# Nanobody mutations at a helical site on UPF0147 protein MsAm2_02490

A helical surface that mixes exposed hydrocarbon with small polar groups poses a double problem: a binder must cover the greasy side chains without burying hydroxyls or charges that then lack partners. The site studied here, on UPF0147 protein MsAm2_02490 from Methanosarcinaceae archaeon Am2, set a tryptophan, a methionine and leucines among serines, threonines, glycines and a few charged residues. The binder was a nanobody (VHH) of 115 residues. All structures and binding outcomes below are computed predictions, with no affinity measurements behind them.

Target sequence: MATDEYNETIAQCVMELDMIANDTSVPRNIRRSVTEIISILQNDNQELFLRATSGLSILSDVSSDPNLPMHTGTLIWSILGKLETIPPEV

Starting nanobody: EVQLVESGGGLVQTGDSLRLSCAASGSLTSSFQAAWFRQAPGKQRELVARVTGEGDTQYADFAKVRFTISRDTAKQTVYLQMSSLRPEDTAVYYCAVKDGGKLYWGQGTQVTVSS

Folding the sequences together gives this model.
């Protein structure tokens, strides 16, 4: 029950990240990093918390890129907020 | 290490104003980024506003007219001025700060807006 809610949160984050990965106004290095984050979040071999914290770490680095478009930065911060809500197992 | 503490929340009535504060302990550079989020019961945490290291601001659509984010880099404090509050603004409000490759989160302050 609670796990389904967090899986839905991860899925929503992946959808939003996919929009960034396909946005040609976003620099290639940022799109590449976002694609890596998607892969991390979808790795079924890892628990949800580890996926979220790993993805959050890389996404946080992306949020500091000086070439980040303003509208993309706003979406990235929104995704950071969602990933932060994923709790540790137990 | 930096810790963030939010304050300024409380119970207010529709139409009231509140100013939230987020004070950092520990050292931040003058170019820290910051944001306010909120999370109502049963809802996803959502971005309210952010400020870049250069001082540029952006807001969620619901916040554009009624809320103002600001920061005082000397005091290492982030503010959210909320005006014309509505019951749908009821939530726990969280601040976040990014500086030097590190992202910090506060524990939240409750805002409750009654009719």
């Amino acid at each position: 029950m609670a796990t389904d809610e967090y899986n839905e949160t991860i899925a929503q984050c992946v959808m939003e990240l996919d929009m960034i990965a396909n946005d040609t106004s976003v620099p290639r290095n940022i799109r590449r990093s976002v694609t890596e984050i998607i892969s991390i979040l979808q790795n079924d071999n890892q628990e949800l918390f580890l996926r979220a914290t790993s993805g959050l770490s890389i996404l946080s680095d992306v949020s500091s890129d000086p070439n980040l478009p303003m509208h993309t930065g706003t979406l990235i911060w929104s995704i950071l907020g969602k990933l932060e809500t994923i709790p540790p197992e137990v | 290490e930096v810790q963030l503490v939010e304050s300024g929340g409380g119970l207010v009535q529709t139409g009231d104003s509140l100013r939230l504060s987020c004070a950092a302990s520990g050292s931040l550079t003058s170019s820290f980024q910051a944001a306010w989020f909120r999370q109502a019961p049963g809802k996803q945490r959502e971005l309210v506003a952010r400020v870049t290291g250069e001082g540029d601001t952006q807001y969620a659509d619901f916040a554009k007219v009624r809320f103002t984010i600001s920061r005082d880099t000397a005091k290492q404090t982030v503010y959210l001025q909320m005006s014309s509050l509505r019951p749908e603004d009821t939530a726990v409000y969280y601040c976040a700060v990014k500086d030097g490759g590190k992202l910090y989160w506060g524990q939240g302050t409750q805002v409750t807006v009654s009719s």

Residues were numbered sequentially along each chain, not by an antibody scheme. In the starting model, the nanobody used framework residues as well as all three CDR loops, reaching from the target's Ser60 to its Thr85. Each mutant was built on the best design so far, called the reference, and compared with it.

## CDR3 and CDR2 on either side of the target's Trp77

The first mutation was K98L, in CDR3. The nanobody's Lys98 had lain against target Ser60 and Trp77, with hydrogen bonds to the Ser60 backbone and to Ser64. Predicted affinity improved over the starting design, and this mutant became the reference. Leu98 gave up both hydrogen bonds and touched target Ser60, Ser63 and Trp77. Elsewhere, nanobody Gln33 stopped packing against Trp77 and nanobody Trp105 left target Leu80. Leucine probably covered the indole's surroundings without the cost of stripping water from a charged amine.

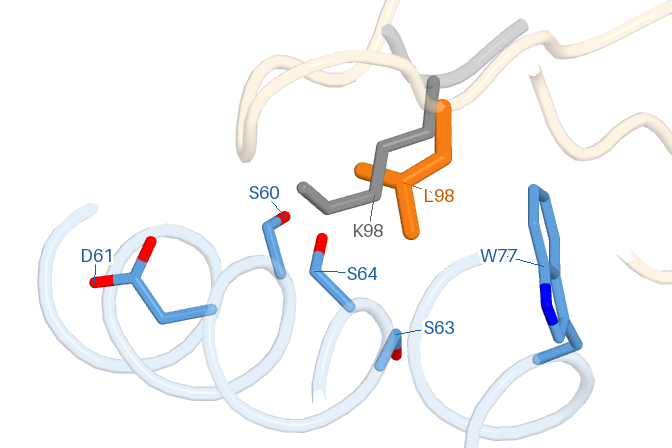
K98L beside target Ser60, Ser63, Ser64 and Trp77, with the old side chain in gray, the new one in orange and target residues in blue. In every panel, a dashed line is a polar contact in that particular model; the text goes by what most predictions agree on, which may be fewer bonds.

R50H altered CDR2, where the nanobody's Arg50 had stretched across target Met70, Gly73, Thr74 and Trp77, hydrogen bonding to Thr74 and the Met70 backbone. The mutant's predicted grip on the target loosened. His50 kept most of these contacts but reached neither Gly73 nor the Met70 backbone. The nanobody's Gln33 and Gln58 also lost their hydrogen bonds to target Trp77 and Thr74, respectively. New contacts from nanobody Ala96 to Trp77 and from the Gly101 backbone to target Ser64 evidently did not compensate for the shorter side chain.

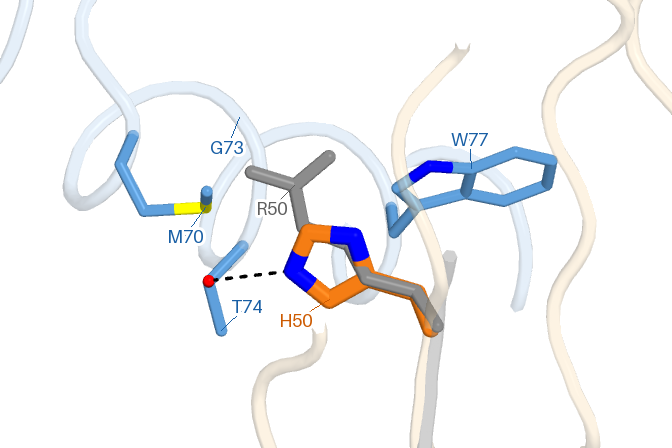
R50H with target Met70, Gly73, Thr74 and Trp77.

A35Q and G101V were introduced together. The nanobody's Ala35, in CDR1, had rested against target Trp77, while Gly101, in CDR3, had only grazed target Ser60, Asp61 and Ser64. The modelled interface was far worse than that of the reference, and no reliable binding arrangement emerged. Glutamine may have crowded the indole, or valine may have disturbed a turn that needed glycine's flexibility; the two effects could not be separated.

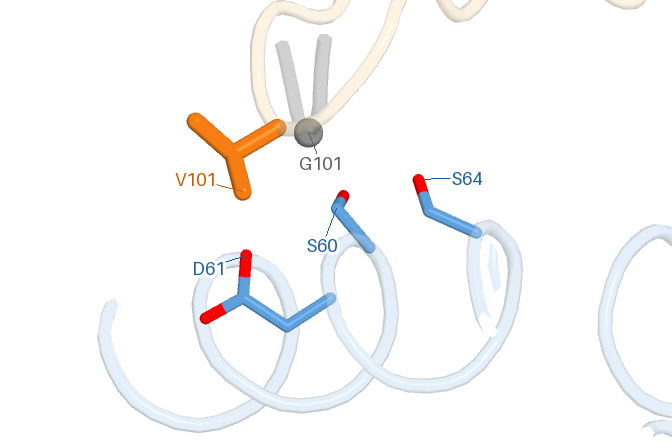
G101V near target Ser60, Asp61 and Ser64, with the mutant superimposed on the reference's pose.

## The target's Met70 and Thr74 patch

Q58E replaced an amide with a carboxylate in CDR2. The nanobody's Gln58 had touched target Met70 and hydrogen bonded to Thr74. Affinity was predicted to rise, and the mutant became the reference. Glu58 made the same contacts, so these alone did not explain the gain. A carboxylate may have accepted the threonine's hydrogen bond more strongly, or complemented the nanobody's own Arg50 on the same patch.

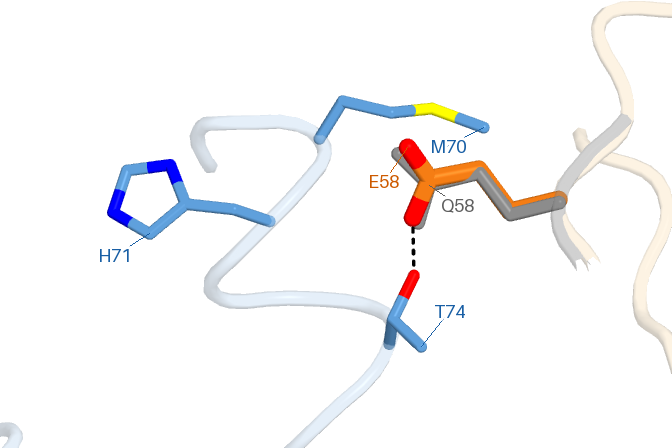
Q58E with target Met70, His71 and Thr74.

R50N put a short amide in place of the nanobody arginine that spanned the target from Met70 to Trp77. The modelled grip weakened. Asn50 still hydrogen bonded to target Thr74 and touched Trp77, but it lost Met70 and Gly73 entirely. The hydrogen bonds from nanobody Gln33 to Trp77 and from Glu58 to Thr74 also disappeared. As with histidine, retaining the Thr74 bond at position 50 appeared insufficient without arginine's reach.

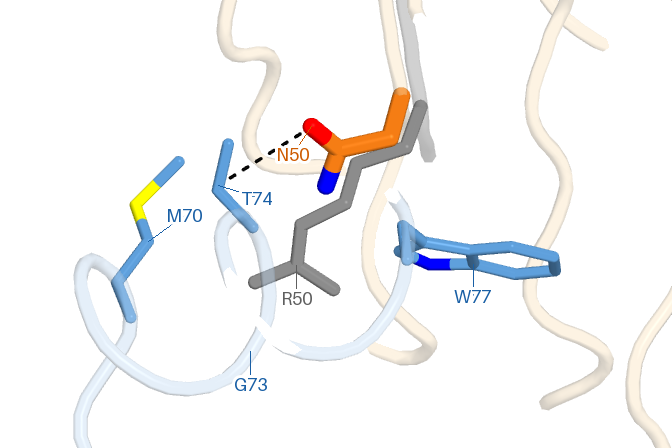
R50N with target Met70, Gly73, Thr74 and Trp77.

R50V substituted a branched hydrocarbon for the same arginine, with its bonds to target Thr74 and the Met70 backbone. The computed interface was poorer than the reference's. Val50 touched only target Trp77, and nanobody Glu58 again lost its bond to Thr74. Removing a charge had helped at position 98, but here it also removed the length and hydrogen-bond donors that seemed to suit the patch.

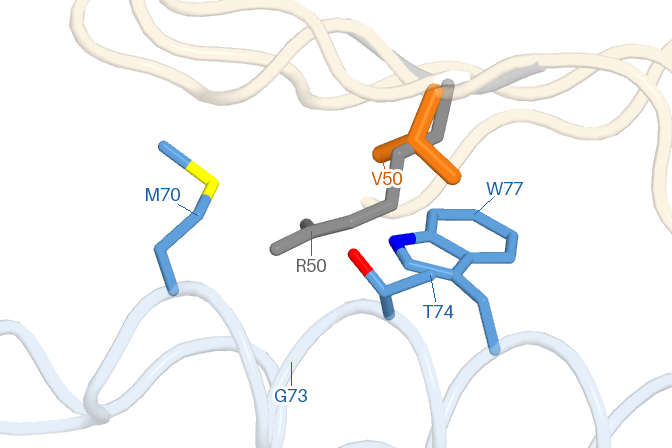
R50V with target Met70, Gly73, Thr74 and Trp77.

## Nanobody residues facing the Trp77 indole

A34Y and A35V enlarged two adjacent CDR1 alanines. Ala34 had made only marginal contact with target Trp77, whereas Ala35 had packed against it. Predicted affinity fell far below that of the reference, and the mutant could not be placed on the target with confidence. Valine may have intruded on the indole's space. Alternatively, because position 34 usually points into a nanobody's core, tyrosine may have distorted the fold.

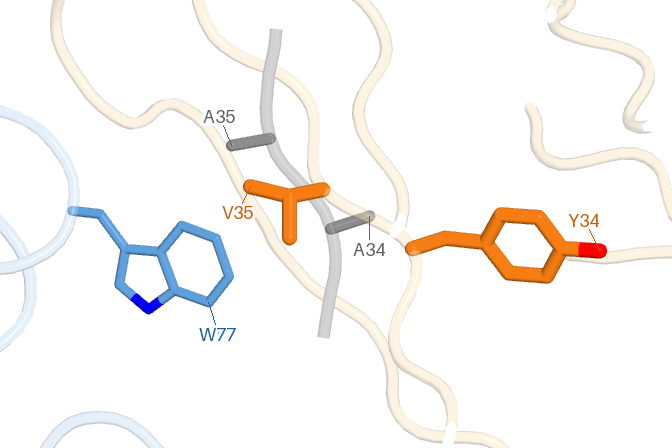
A34Y and A35V with target Trp77.

The next mutant combined R50H with A96P. The nanobody's Arg50 had bridged target Met70, Gly73, Thr74 and Trp77, and Ala96, at the base of CDR3, had touched Trp77. The predicted hold on the target became much looser. His50 again missed Gly73 and the Met70 backbone, while Pro96 stayed against Trp77. Hydrogen bonds were lost from nanobody Gln33, Gln44 and Glu58 to target Trp77, Gln12 and Thr74, respectively. R50H alone had cost less, though in an earlier reference, so proline may have added to the damage by straining the strand leading into CDR3.

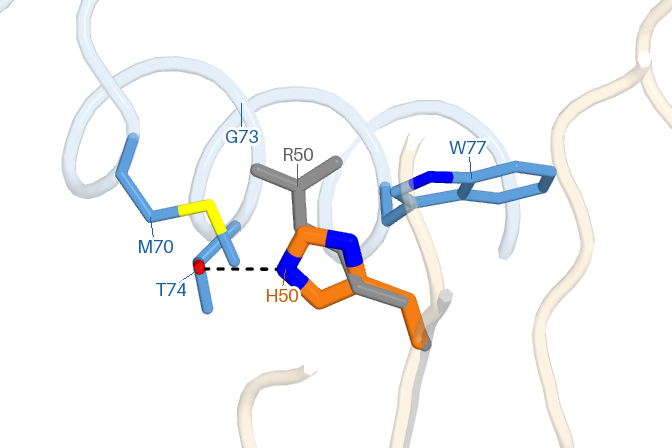
R50H in the double mutant, with target Met70, Gly73, Thr74 and Trp77.

## CDR3 along the target's Ser60 and Leu80

L98I was paired with K102E. The nanobody's Leu98 had contacted target Ser60, Ser63 and Trp77, while Lys102 had no persistent partner on the target. The modelled interface was better than that of the reference, and both mutations were carried forward. Ile98 kept Ser60 and Trp77 but not Ser63, and Glu102 also lacked a steady contact. Nanobody Gln33 packed against Trp77 again and Gln44 met target Lys82, whereas Leu103 drew back from Trp77 and Leu80. Isoleucine's shape may have let its neighbors settle differently, or the charge reversal may have acted indirectly. Neither mutation could be credited alone.

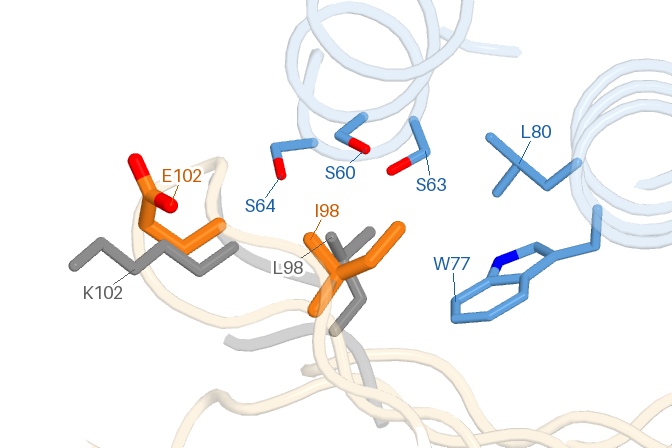
L98I and K102E with target Ser60, Ser63, Ser64, Trp77 and Leu80.

L103I changed a CDR3 leucine that now only brushed target Leu56, Ser60, Trp77 and Leu80. Predicted affinity stayed about the same, and the reference was kept. Ile103 packed against Ser60 and Leu80, and nanobody Trp105 regained Leu80, but nanobody Asp56 lost target Met70. These shifts may have offset each other, and either aliphatic isomer seemed acceptable here.

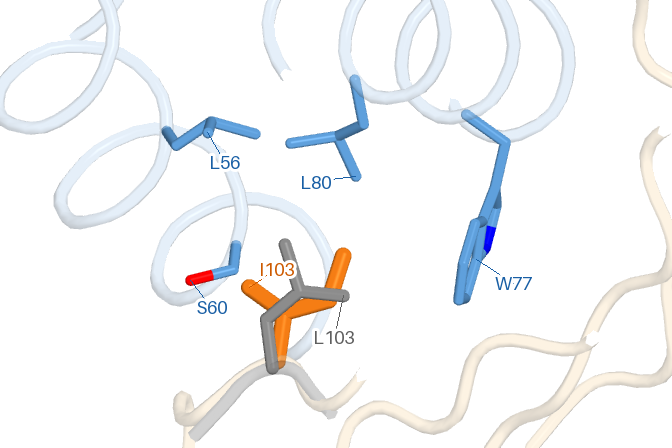
L103I with target Leu56, Ser60, Trp77 and Leu80.

E58Q and G100L were made together. The nanobody's Glu58 had touched target Met70 and hydrogen bonded to Thr74, and Gly100, in CDR3, had no lasting target contact. The computed grip loosened greatly, leaving no trustworthy model of the complex. Reversing Q58E probably cost something, but earlier designs had docked with Gln58. Suspicion therefore also fell on Leu100, which may have disrupted the CDR3 turn, although it was not tested alone.

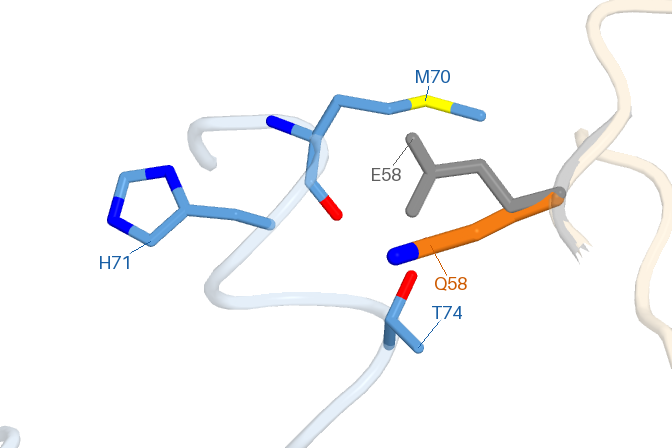
E58Q near target Met70, His71 and Thr74, with the mutant overlaid on the reference's pose.

## Positions across the three CDR loops

T57I exchanged a hydroxyl-bearing CDR2 residue, in slight contact with target Met70, for a hydrophobic one. The predicted interface was about equal to that of the reference, and the mutation was not adopted. Ile57 came no more firmly against Met70, so its extra hydrocarbon presumably covered little of the target.

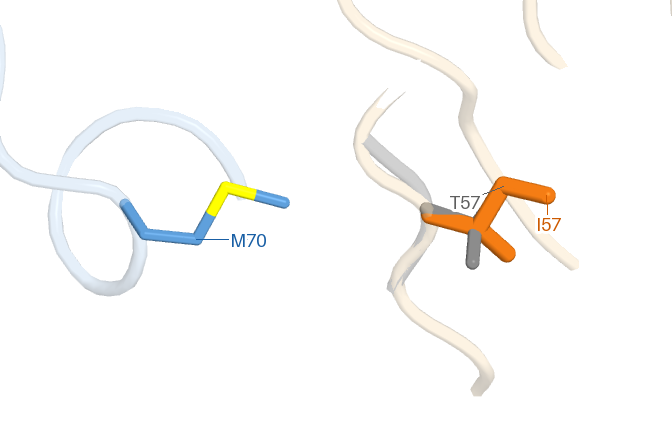
T57I with target Met70.

V97F placed an aromatic ring in CDR3, where the nanobody's Val97 had skimmed target Trp77. Modelled affinity was essentially unchanged, and the reference stood. Phe97 likewise made only glancing contact with Trp77. Side chains alternate in direction along a strand, so this one probably faced away from the indole that positions 96 and 98 touched.

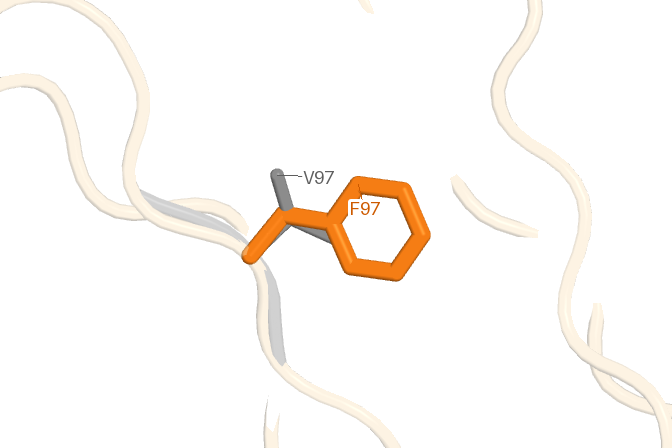
V97F, with no target residue close enough to be drawn.

T29S removed a methyl group from a CDR1 threonine that had no regular contact with the target. The predicted grip neither tightened nor loosened appreciably, and Thr29 was retained. Ser29 also stayed clear of the target, as would be expected for a conservative change outside the interface.

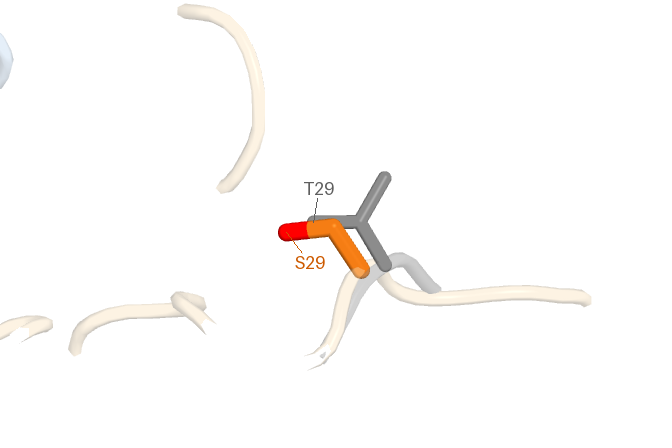
T29S, with no target residue near enough to appear.

## The Ser60 and Met70 flanks of the site

I98T introduced a hydroxyl where the nanobody's Ile98 had packed against target Ser60 and Trp77. The computed interface was worse than the reference's. Thr98 kept only Trp77, nanobody Gln33 lost both its packing and its hydrogen bond with that residue, and nanobody Gln44 left target Lys82. New hydrogen bonds from Gln44 to target Thr9 and from the nanobody's Gly101 backbone to Ser60 did not make up the difference. Threonine shares isoleucine's branching, which suggested that nonpolar bulk was what this position needed.

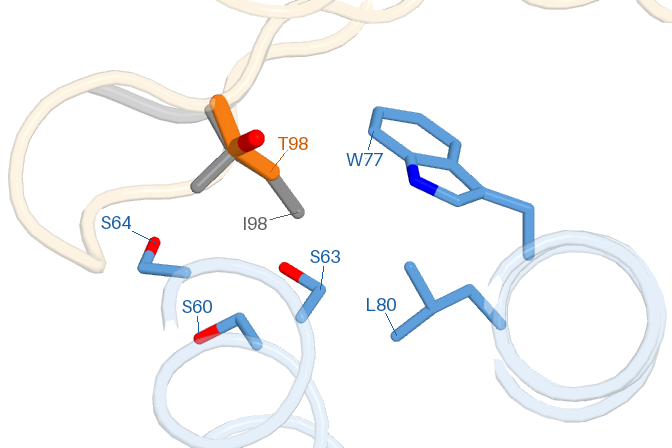
I98T with target Ser60, Ser63, Ser64, Trp77 and Leu80.

T52L and A96S changed both CDR2 and CDR3. The nanobody's Thr52 had rested on target Met70, and Ala96 on Trp77. Predicted affinity dropped sharply, and no dependable docked structure was obtained. Leucine may have been too large beside the methionine, or serine may have buried an unpaired hydroxyl against the indole. The result did not distinguish between these explanations.

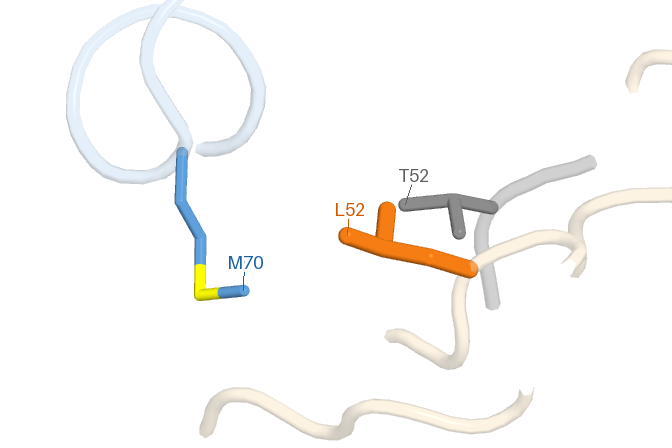
T52L with target Met70.

L103Y put a phenol ring in place of the nanobody leucine that lightly touched target Leu56, Ser60, Trp77 and Leu80. The modelled grip slackened. Tyr103 packed against Leu56 and Ser60, and no losses appeared elsewhere, so the contacts did not account for the decline. Since isoleucine had been tolerated, the larger, more rigid and partly polar side chain may simply have fitted less well.

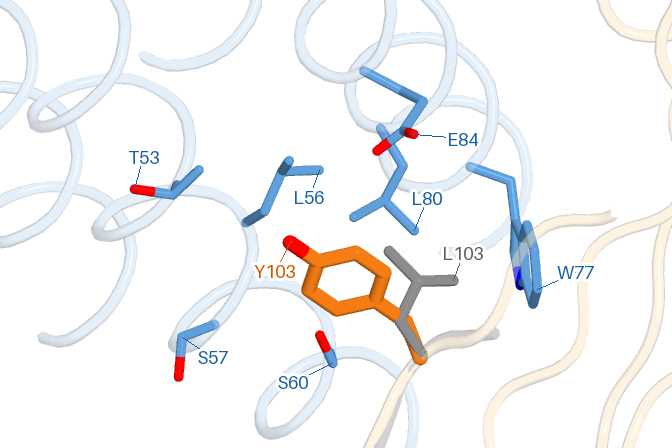
L103Y with target residues including Leu56, Ser60, Trp77 and Leu80.

R50S shortened the nanobody arginine that had covered target Met70, Gly73, Thr74 and Trp77. The predicted interface was inferior to that of the reference. Ser50 touched only Trp77 and made neither of arginine's hydrogen bonds. Nanobody Gln33 lost its hold on Trp77 and Gln44 left target Lys82, although the nanobody's Gly101 backbone gained a bond to target Ser60. Like histidine, asparagine and valine, serine was probably too short to span the patch and bond to the Met70 backbone.

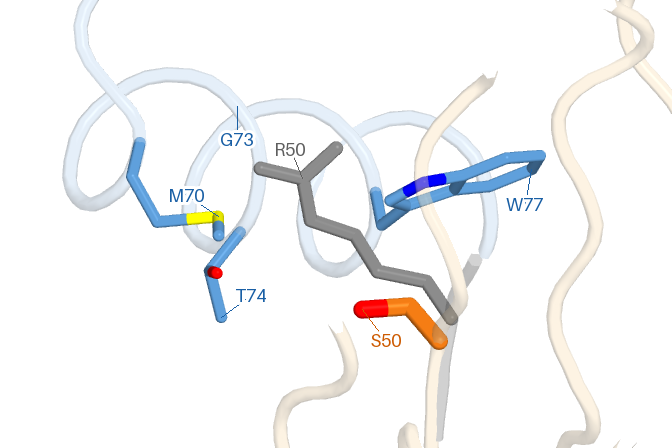
R50S with target Met70, Gly73, Thr74 and Trp77.

## The complete interface

The best design carried Q58E, K98I and K102E. It was predicted to bind far better than the starting nanobody, and its interface was modelled with confidence.

Final nanobody: EVQLVESGGGLVQTGDSLRLSCAASGSLTSSFQAAWFRQAPGKQRELVARVTGEGDTEYADFAKVRFTISRDTAKQTVYLQMSSLRPEDTAVYYCAVIDGGELYWGQGTQVTVSS

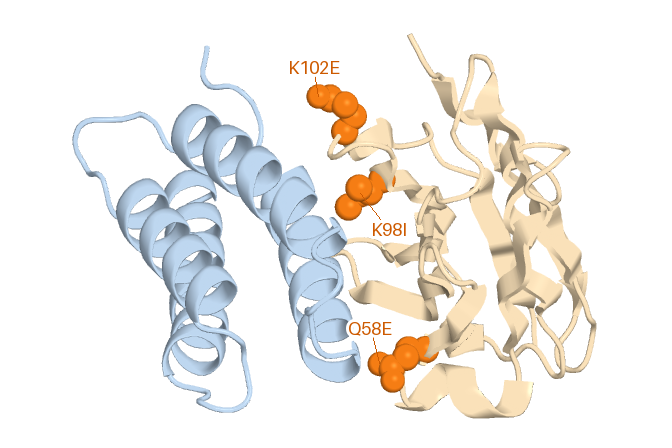
The whole final complex, with the target in pale blue, the nanobody in pale orange and the side chains that differ from the start as orange spheres.

The predictions favored a binder built around the target's Trp77, enclosed by nanobody Gln33, Ala35, Phe37, Leu47, Arg50, Ala96 and Ile98. Position 98 did best with a sizeable aliphatic side chain, leucine or isoleucine, rather than lysine or threonine. The target's Met70 and Thr74 patch called for the reach and hydrogen-bond donors of arginine at position 50, with glutamate preferred to glutamine at 58. Nanobody Gln33 added hydrogen bonds to target Ser63, Ser64 and Trp77. Framework Gln44, Arg45 and Trp105 extended the interface to target Gln12, Gly81, Lys82, Glu84 and Thr85, although none of these four nanobody residues was varied.

The predictions argued against shortening the nanobody's Arg50 or placing tyrosine at 103, where leucine and isoleucine were comparable. They also favored leaving Ala34, Ala35, Thr52, Ala96, Gly100 and Gly101 alone, with the caveat that each was changed only within a double mutant. The substitutions tried at nanobody positions 29, 57 and 97, which had little or no contact with the target, offered no predicted gain.